User: The target is a WXG100 family type VII secretion target from Jiangellaceae.
Target sequence: MGDNPRRKELENLRRLVSGKIDDLKEALDKPQTIMAEGDAWTGSVADVFGEDVDYRKTDLRTAAETLTDDIDEAVSAEPKTLPDGGE
Starting binder sequence: SSLSLTLTGGKMPRKKAIKFLEALFPEYFAGDKSKIKKKKFKKDGEPYYELELLEEEDNEVYLYKAIYLIENKDGTATLEIKLTLKIKKEEEEN

Computed backbone of the complex, before any changes:
Amino acid sequence: MGDNPRRKELENLRRLVSGKIDDLKEALDKPQTIMAEGDAWTGSVADVFGEDVDYRKTDLRTAAETLTDDIDEAVSAEPKTLPDGGE
Amino acid sequence: SSLSLTLTGGKMPRKKAIKFLEALFPEYFAGDKSKIKKKKFKKDGEPYYELELLEEEDNEVYLYKAIYLIENKDGTATLEIKLTLKIKKEEEEN
């Protein structure tokens, strides 16, 4: 009995994708923080941009959940261990 | 499987757009705006400037983060932020 290498690859992919998703969330969080902290950019144009960032964060969350669910499903479909002949 | 998002801001003063980019990606700029790539469209289109901030790829995943600075005719700029995350899988060409 040995660890299933395909499952381990998928688990590594899940970890990597989660980190990349966090990077994308940060890319959207920074605009909001910069706009909230300063007067450098205010007015109707800034308000529209801030609202669009909010909408896109929701889209990102939804898409990220779908992608993560797909990976979780693939991991769960693989047994944790394989018989020695299954290498 | 992929995740693609495009964020398009309204028009803003060009100087503020540049300052905003520098605040978002300070390490990428390191105070050097020459990293802003320029792509021009045909005469009947608006100027289009591309800043490619991060492209990362390994065996399993492609991550692309880019921002486009579009110069408008009135001297303002429009920012587009494109985020792409693709899980690499075998191409199915059968």
Nobody has measured binding here: the structures and the effects of each change all come from a structure prediction model. Trial 1 makes three substitutions in the starting design: Leu3Glu and Leu7Lys on the first strand, and Ile81Thr on the fifth. What happens?

Reply: The trio is predicted to bind worse than the starting design, which stays as the working design. The model settles on no placement for either version, so there are no contacts to compare. All three substitutions replace a greasy side chain with a charged or polar one, and a plausible inference is that this removes nonpolar surface the binder needs. Which of them matters most can't be told.

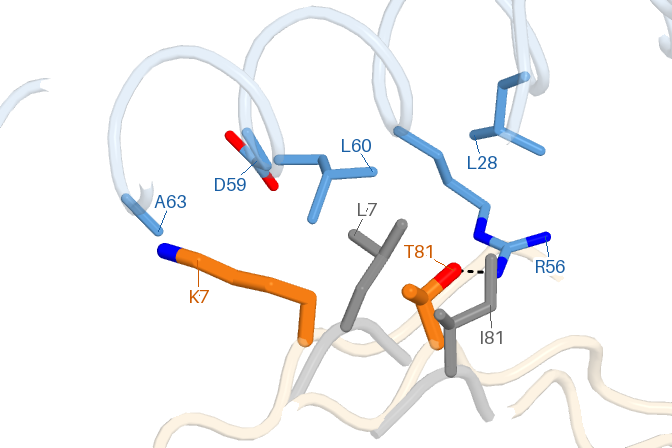
Leu7Lys and Ile81Thr, with the old side chains in gray, the new ones in orange and the target's Leu28, Arg56, Asp59, Leu60 and Ala63 in blue; the old binder is laid onto the new pose. In every panel, a dashed line is a polar contact in that particular model; the text counts only contacts that most of the models share.

User: Trial 2 goes back to the starting design and combines Met12Gln, in the loop before the first helix, with Lys16Phe, near the start of that helix. One side chain becomes polar, the other aromatic. How does the pair fare?

Reply: Predicted affinity falls, and the starting design is kept. Again neither version has a placement the model trusts, so the contacts can't say why. Gln12 is more polar than Met12, and Phe16 swaps a positive charge for a bulky ring; either could be responsible.

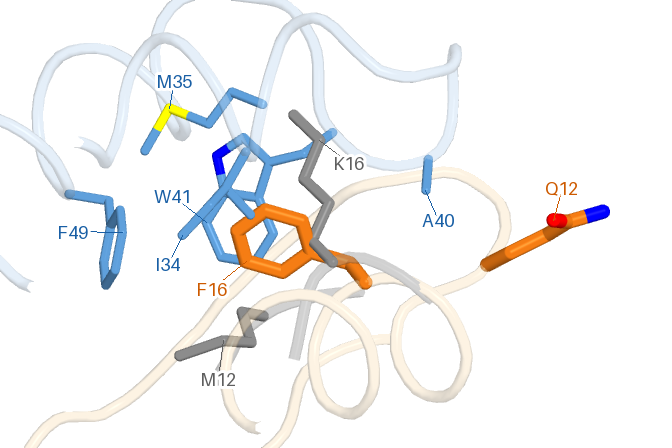
Met12Gln and Lys16Phe beside the target's Ile34, Met35, Ala40, Trp41 and Phe49, with the old binder laid onto the new pose.

User: Trial 3 tries Leu3Ile on the first strand with Phe20Met in the middle of the first helix. Both positions stay nonpolar. Does that change anything?

Reply: It is predicted to strengthen binding, and both substitutions are carried forward. A trusted placement now appears. Ile3 rests against the target's Leu60, Ala63 and Leu67, while Met20 sits among its Pro31, Ile34 and Phe49. Nonpolar side chains meeting nonpolar neighbours is a likely part of the reason, though the starting design offers no contacts for comparison and the two effects can't be separated.

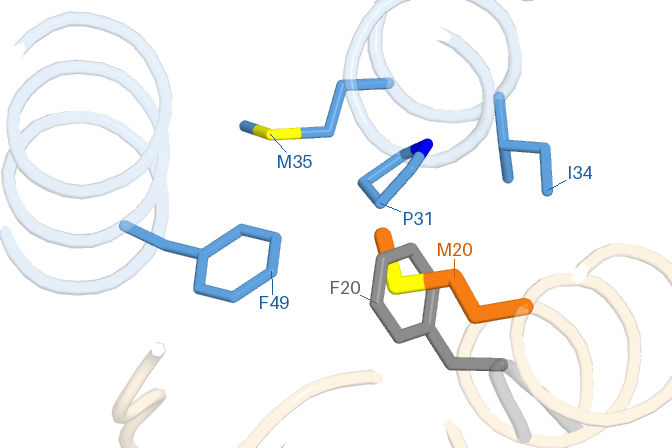
Phe20Met beside the target's Pro31, Ile34, Met35 and Phe49.

User: Trial 4 changes Met20 again, to Leu, and adds Met12Arg in the loop. In the working design, Met12 touches the target's Trp41 and Phe49. What is the result?

Reply: This pair is expected to hurt badly, so Met12 and Met20 stay. The trusted placement is lost, and with it the contacts of both methionines. Arg12 would bring a positive charge to a spot where Met12 had aromatic neighbours, which may be costly. Leu20 is still nonpolar but differently shaped, and its share of the loss is unknown.

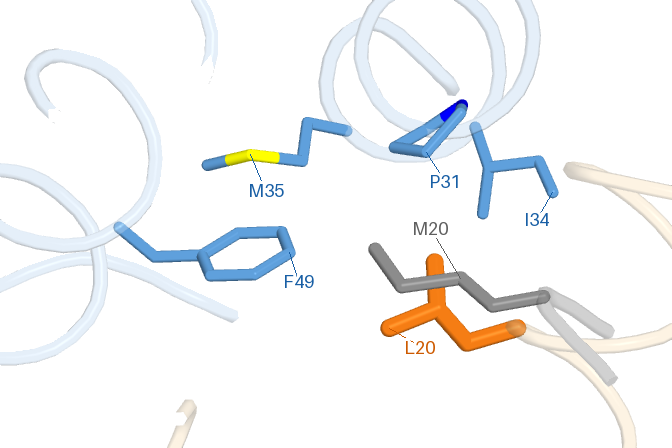
Met20Leu beside the target's Pro31, Ile34, Met35 and Phe49, with the variant laid onto the earlier design's pose.

User: Trial 5 has three substitutions: Lys11Leu and Pro13Ile in the loop, and Ala23Trp on the helix. Ala23 is small, and Trp is the largest side chain there is. How does it turn out?

Reply: Predicted affinity falls sharply, and the working design is unchanged. Before, Lys11 lightly met the target's Trp41 and Val45, Pro13 lay against Trp41, and Ala23 sat against Lys30, with its backbone hydrogen-bonded to that residue. Afterwards the model has no placement it trusts. Trp23 may simply be too big for a place where alanine fits closely, but the loop substitutions could also contribute.

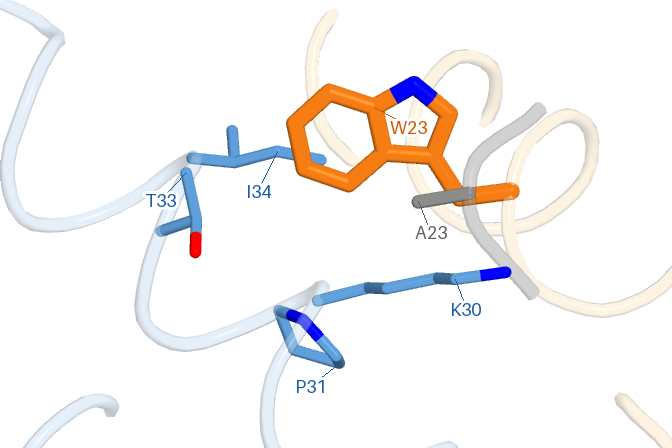
Ala23Trp beside the target's Lys30, Pro31, Thr33 and Ile34.

User: Trial 6 pairs Glu57Asp on the third strand with Glu80Thr on the fifth. Neither glutamate has a steady contact with the target. Can such a modest pair matter?

Reply: Yes, it is predicted to bind better, and both substitutions join the working design. Asp57 now forms a salt bridge with the target's Lys20 and touches its Leu16. Opposite charges meeting is the likeliest contribution. Thr80 still has no steady contact, so its role is unclear. Elsewhere, Leu5 shifts from the target's Leu60 towards Leu28 and Arg56, and the backbone of Lys11 gains a hydrogen bond to Trp41.

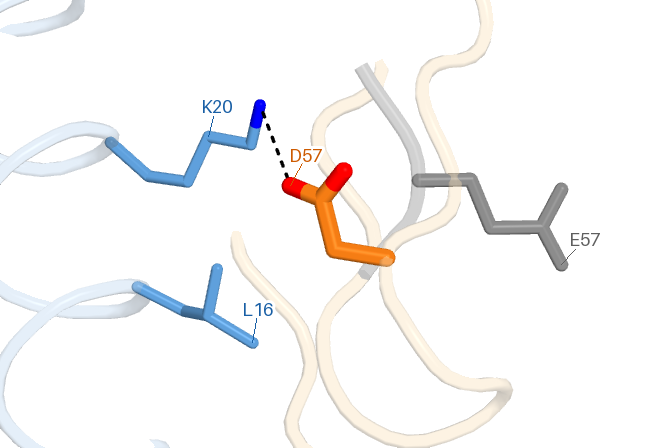
Glu57Asp beside the target's Leu16 and Lys20, with the old binder laid onto the new pose.

User: Trial 7 makes three conservative-looking substitutions: Thr8Ala on the first strand, Val61Ile on the fourth and Leu85Ile on the fifth. What do they do?

Reply: Together they are predicted to weaken binding a great deal, so none is kept. Yet the local contacts hold up. Ile61 keeps Val61's neighbours, the target's Leu16 and Val17, and adds Lys20; Ile85 keeps Lys20 and Leu24 and adds Ile21. Position 8 makes only light contact either way. Leu5 does lose its touch on Leu28 and Arg56, but the contacts don't account for so large a drop.

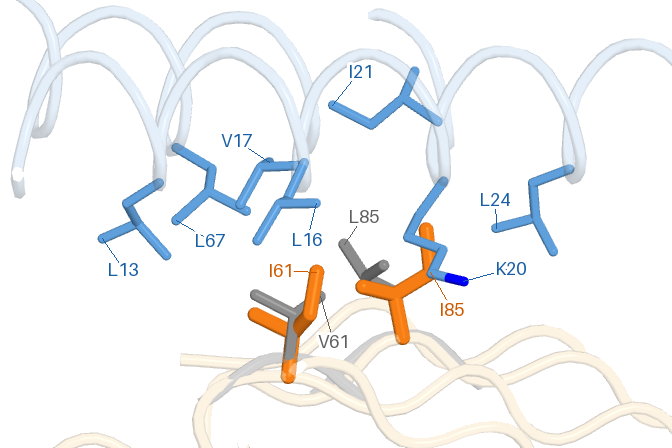
Val61Ile and Leu85Ile beside the target's Leu13, Leu16, Val17, Lys20, Ile21, Leu24 and Leu67.

User: Trial 8 combines Met12Phe in the loop with Ile87Val on the fifth strand. The first side chain becomes aromatic and the second gets smaller. Where does that leave the design?

Reply: Much worse off, according to the prediction, and the working design stands. Phe12 keeps the target's Trp41 and Phe49 and adds Met35. Val87 keeps Leu67 but trades Val17 for Leu13. The smaller valine may fill its place less well, but that is a tentative reading: the contact lists are too similar to explain a large loss.

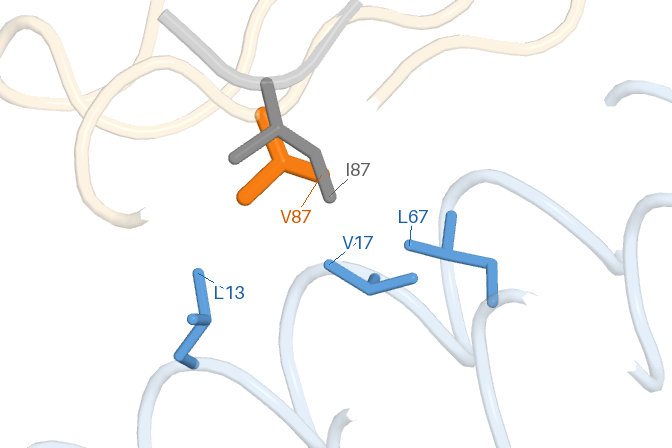
Ile87Val beside the target's Leu13, Val17 and Leu67.

User: Trial 9 puts an aromatic hydroxyl-bearing side chain on the helix with Leu24Tyr, alongside Glu52Val on the third strand. Leu24 lies against the target's Ala27, while Glu52 has no steady contact. Any effect?

Reply: Predicted affinity barely moves, so the working design is retained. Tyr24 makes only light contact with the target's Ala27 and Pro31, and Val52 remains without a steady partner. The first strand trades some contacts for others. With little gained or lost overall, a flat result is unsurprising.

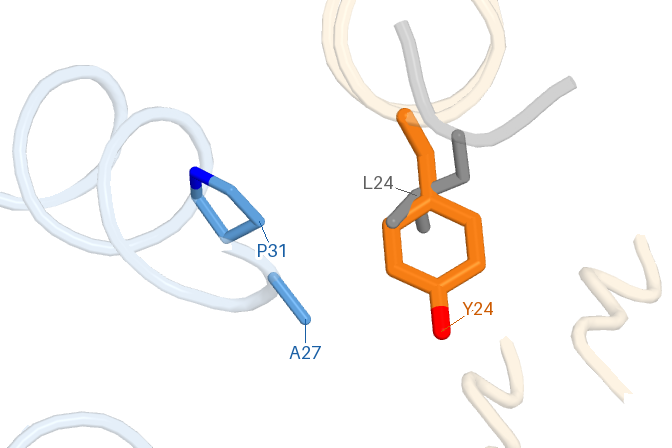
Leu24Tyr beside the target's Ala27 and Pro31.

User: Trial 10 returns to position 23 with Ala23Tyr and adds two substitutions on the fourth strand, Glu60Ser and Leu63Glu. Leu63 sits against the target's Lys20 and Leu24. What follows?

Reply: The combination is expected to hurt severely, and nothing is carried forward. The trusted placement disappears, along with Ala23's contacts at Lys30, Leu63's contacts, and the light touch of Glu60 on the target's Asn12 and Leu13. As with Trp23, a bulky ring in place of alanine may not fit, though Glu63 also puts a charge where a nonpolar side chain was, and the trial can't separate them.

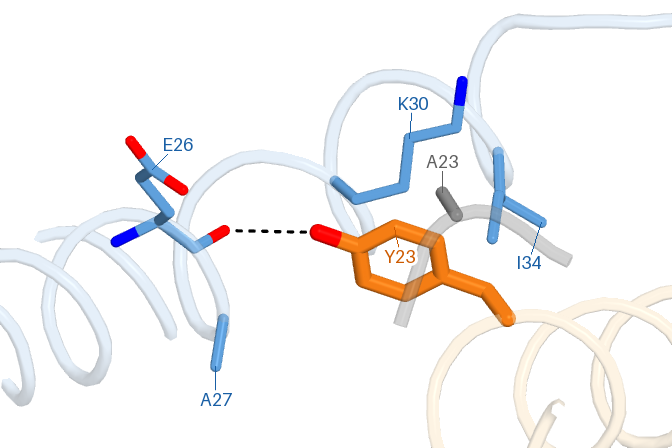
Ala23Tyr beside the target's Glu26, Ala27, Lys30 and Ile34.

User: Trial 11 tests Leu24Tyr again, this time with Glu93Asn in the tail, where Glu93 has no steady contact. Does the new partner make a difference?

Reply: No real difference is predicted, and the working design is kept. Tyr24 holds the same neighbour as Leu24, the target's Ala27, and Asn93 touches nothing steadily. Two backbone hydrogen bonds go, from Thr6 to Arg56 and from Ala23 to Lys30, while Val61 gains contact with Lys20. These changes may roughly offset one another.

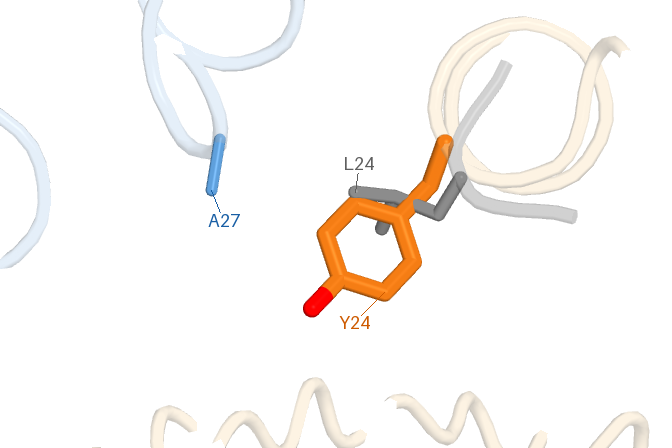
Leu24Tyr beside the target's Ala27.

User: Trial 12 swaps character at two places: Leu5Glu on the first strand and Lys16Val on the helix. Leu5 touches the target's Leu28 and Arg56. Lys16 reaches the backbone of Ile34, Met35, Glu37 and Asp39 with side-chain hydrogen bonds. Is the exchange worthwhile?

Reply: The pair is predicted to bind better, and both substitutions are taken up. Glu5 forms a salt bridge with the target's Arg56, although it also lies near the like-charged Asp59. Val16 gives up the hydrogen bonds and settles against Ala40 and Trp41. A small nonpolar side chain suits those two neighbours, which may make up for the lost bonds, but the trial doesn't show which substitution brings the gain.

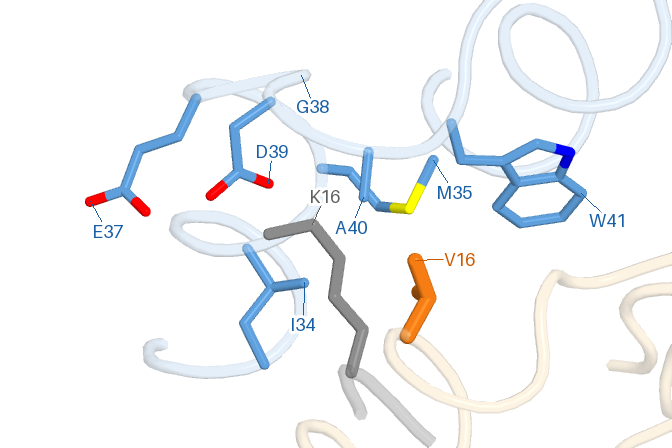
Lys16Val beside the target's Ile34, Met35, Glu37, Gly38, Asp39, Ala40 and Trp41.

User: Trial 13 makes Met12Trp in the loop, Lys19Arg on the helix and Leu83Val on the fifth strand. Lys19 already pairs with the target's Asp39 and touches Ile34. How do the three do together?

Reply: Predicted affinity drops by a large margin, so all three are dropped. Trp12 keeps Trp41 and Phe49 and adds Met35, and Arg19 forms salt bridges with both Glu37 and Asp39, but loses Ile34. Val83 keeps the target's Ala27 and loses Leu28, as might be expected from a shorter side chain. Extra contacts at position 12 don't rescue the design, and the contacts alone don't explain the size of the loss.

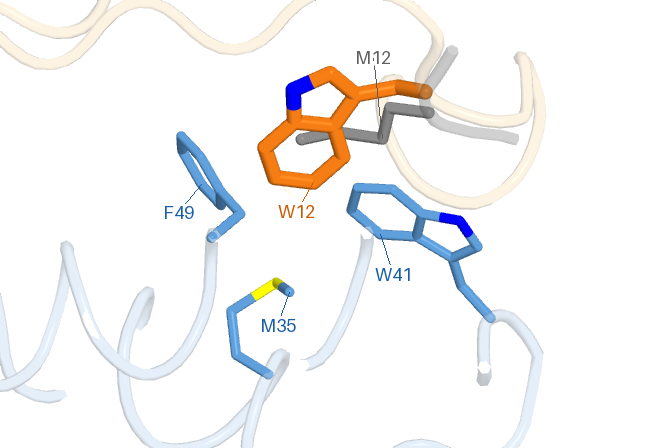
Met12Trp beside the target's Met35, Trp41 and Phe49.

User: Trial 14 combines Thr6Ile on the first strand with Leu24Tyr on the helix. Thr6 only grazes the target's Arg56, and Leu24 now sits against Pro31. What does the model predict?

Reply: Binding is predicted to be far weaker, and the working design stays put. Locally there are gains: Ile6 meets the target's Leu60, and Tyr24's side chain hydrogen-bonds to the backbone of Ala27 while touching Ala27 and Pro31. But Glu5 loses its salt bridge with Arg56, and Ile3 loses the target's Leu24 and Ala63. Since Tyr24 was roughly neutral in two earlier pairings, Thr6Ile is the likelier culprit, though not a proven one.

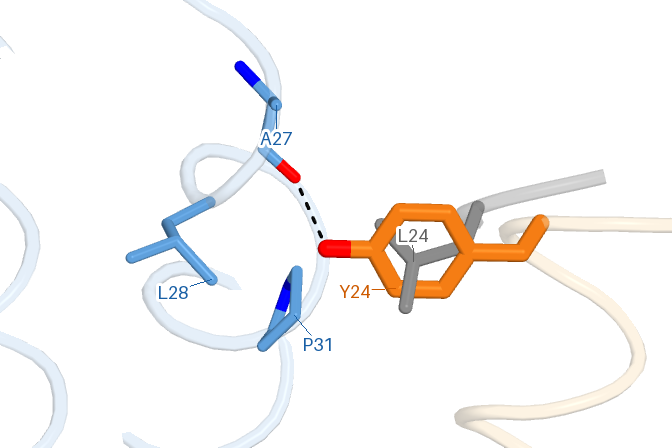
Leu24Tyr beside the target's Ala27, Leu28 and Pro31.

User: Trial 15 restores the aromatic ring at position 20 with Met20Phe and makes Glu55Tyr on the third strand. Glu55 has a salt bridge with the target's Lys20 but sits near the negative Asp23. Which way does it go?

Reply: Neither way to speak of: predicted affinity is about the same, and the working design is kept. Phe20 holds Met20's neighbours, Pro31, Ile34 and Met35, and adds Phe49. Tyr55 loses the salt bridge but still lies against Lys20, and it no longer places a negative charge near Asp23. That mix of loss and relief may explain the small net effect.

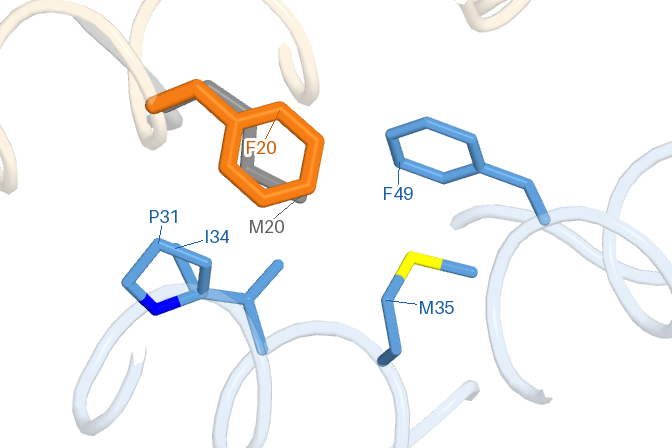
Met20Phe beside the target's Pro31, Ile34, Met35 and Phe49.

User: Trial 16 has three substitutions: Glu5Thr on the first strand, Leu24Ile on the helix and Leu63Phe on the fourth strand. The first gives up a charge that pairs with Arg56. What is the outcome?

Reply: The trio is expected to help, and all three enter the working design. Thr5 loses the salt bridge with the target's Arg56 but also the unfavourable closeness to Asp59, and keeps Leu60. Ile24 still meets Pro31. Phe63 holds Lys20 and Leu24 and adds Asp23; its larger nonpolar surface may help, but the trial doesn't isolate it.

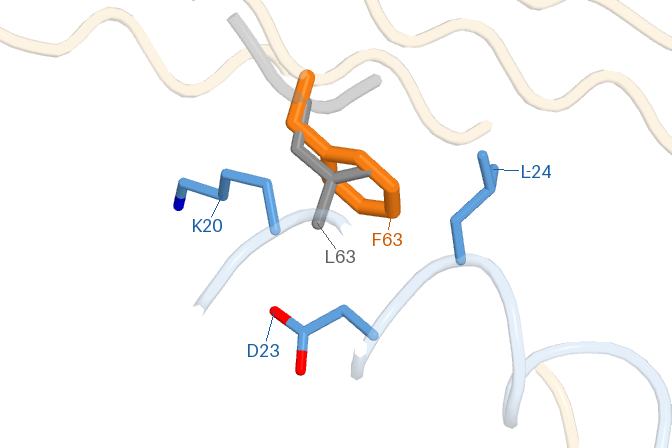
Leu63Phe beside the target's Lys20, Asp23 and Leu24.

User: Which design comes out on top, and how does it compare with the start?

Reply: The working design after trial 16 is the best overall. It is predicted to bind far better than the starting design, and the model is now confident of its interface.
Final binder sequence: SSISTTLTGGKMPRKVAIKMLEAIFPEYFAGDKSKIKKKKFKKDGEPYYELELLEEDDNEVYFYKAIYLIENKDGTATLTIKLTLKIKKEEEEN

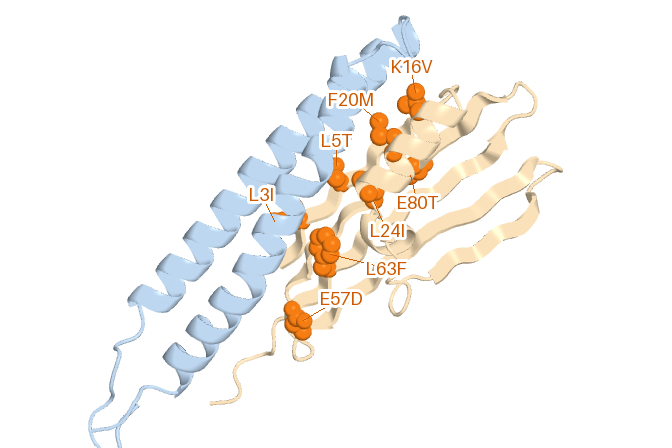
The whole final complex, with the target in pale blue, the binder in pale orange and the side chains that differ from the start as orange spheres.

User: So what does this target want from a binder?

Reply: The predictions favor a broad nonpolar face with a few well-placed charges. On the first strand, Ile3 and Leu7 supply greasy contacts, with Ile3 meeting the target's Leu24, Ala63 and Leu67. Position 5 is more tolerant: Glu and then Thr each arrived in a predicted improvement.

In the loop and helix, Met12 and Pro13 lie against Trp41. Keeping Met12 is the safer choice, since Gln, Arg, Phe and Trp all appeared in losing combinations, though never alone. Val16 suits Ala40 and Trp41. Position 20 wants a nonpolar side chain near Pro31 and Ile34; Met and Phe look similar, while Leu came with a large loss alongside Arg12. Position 23 seems to want something small, as both Trp and Tyr accompanied a lost placement. Position 24 accepts Leu, Ile or Tyr with little sign of a strong preference.

On the later strands, Val61, Phe63, Leu83, Leu85 and Ile87 cover the stretch of target helix from Leu13 to Leu28. Even gentle trims or reshapings there, such as Leu83Val, Leu85Ile and Ile87Val, came with large predicted losses, always in company. Asp57 is worth keeping for its salt bridge with Lys20; Glu55 makes one too, but Tyr seems to serve about as well.

What to avoid, then, is polar or charged side chains in the greasy patches, bulk at position 23, and several changes at once to strands that already fit. Because most substitutions were tried in groups, these are leanings to test one at a time, not settled rules.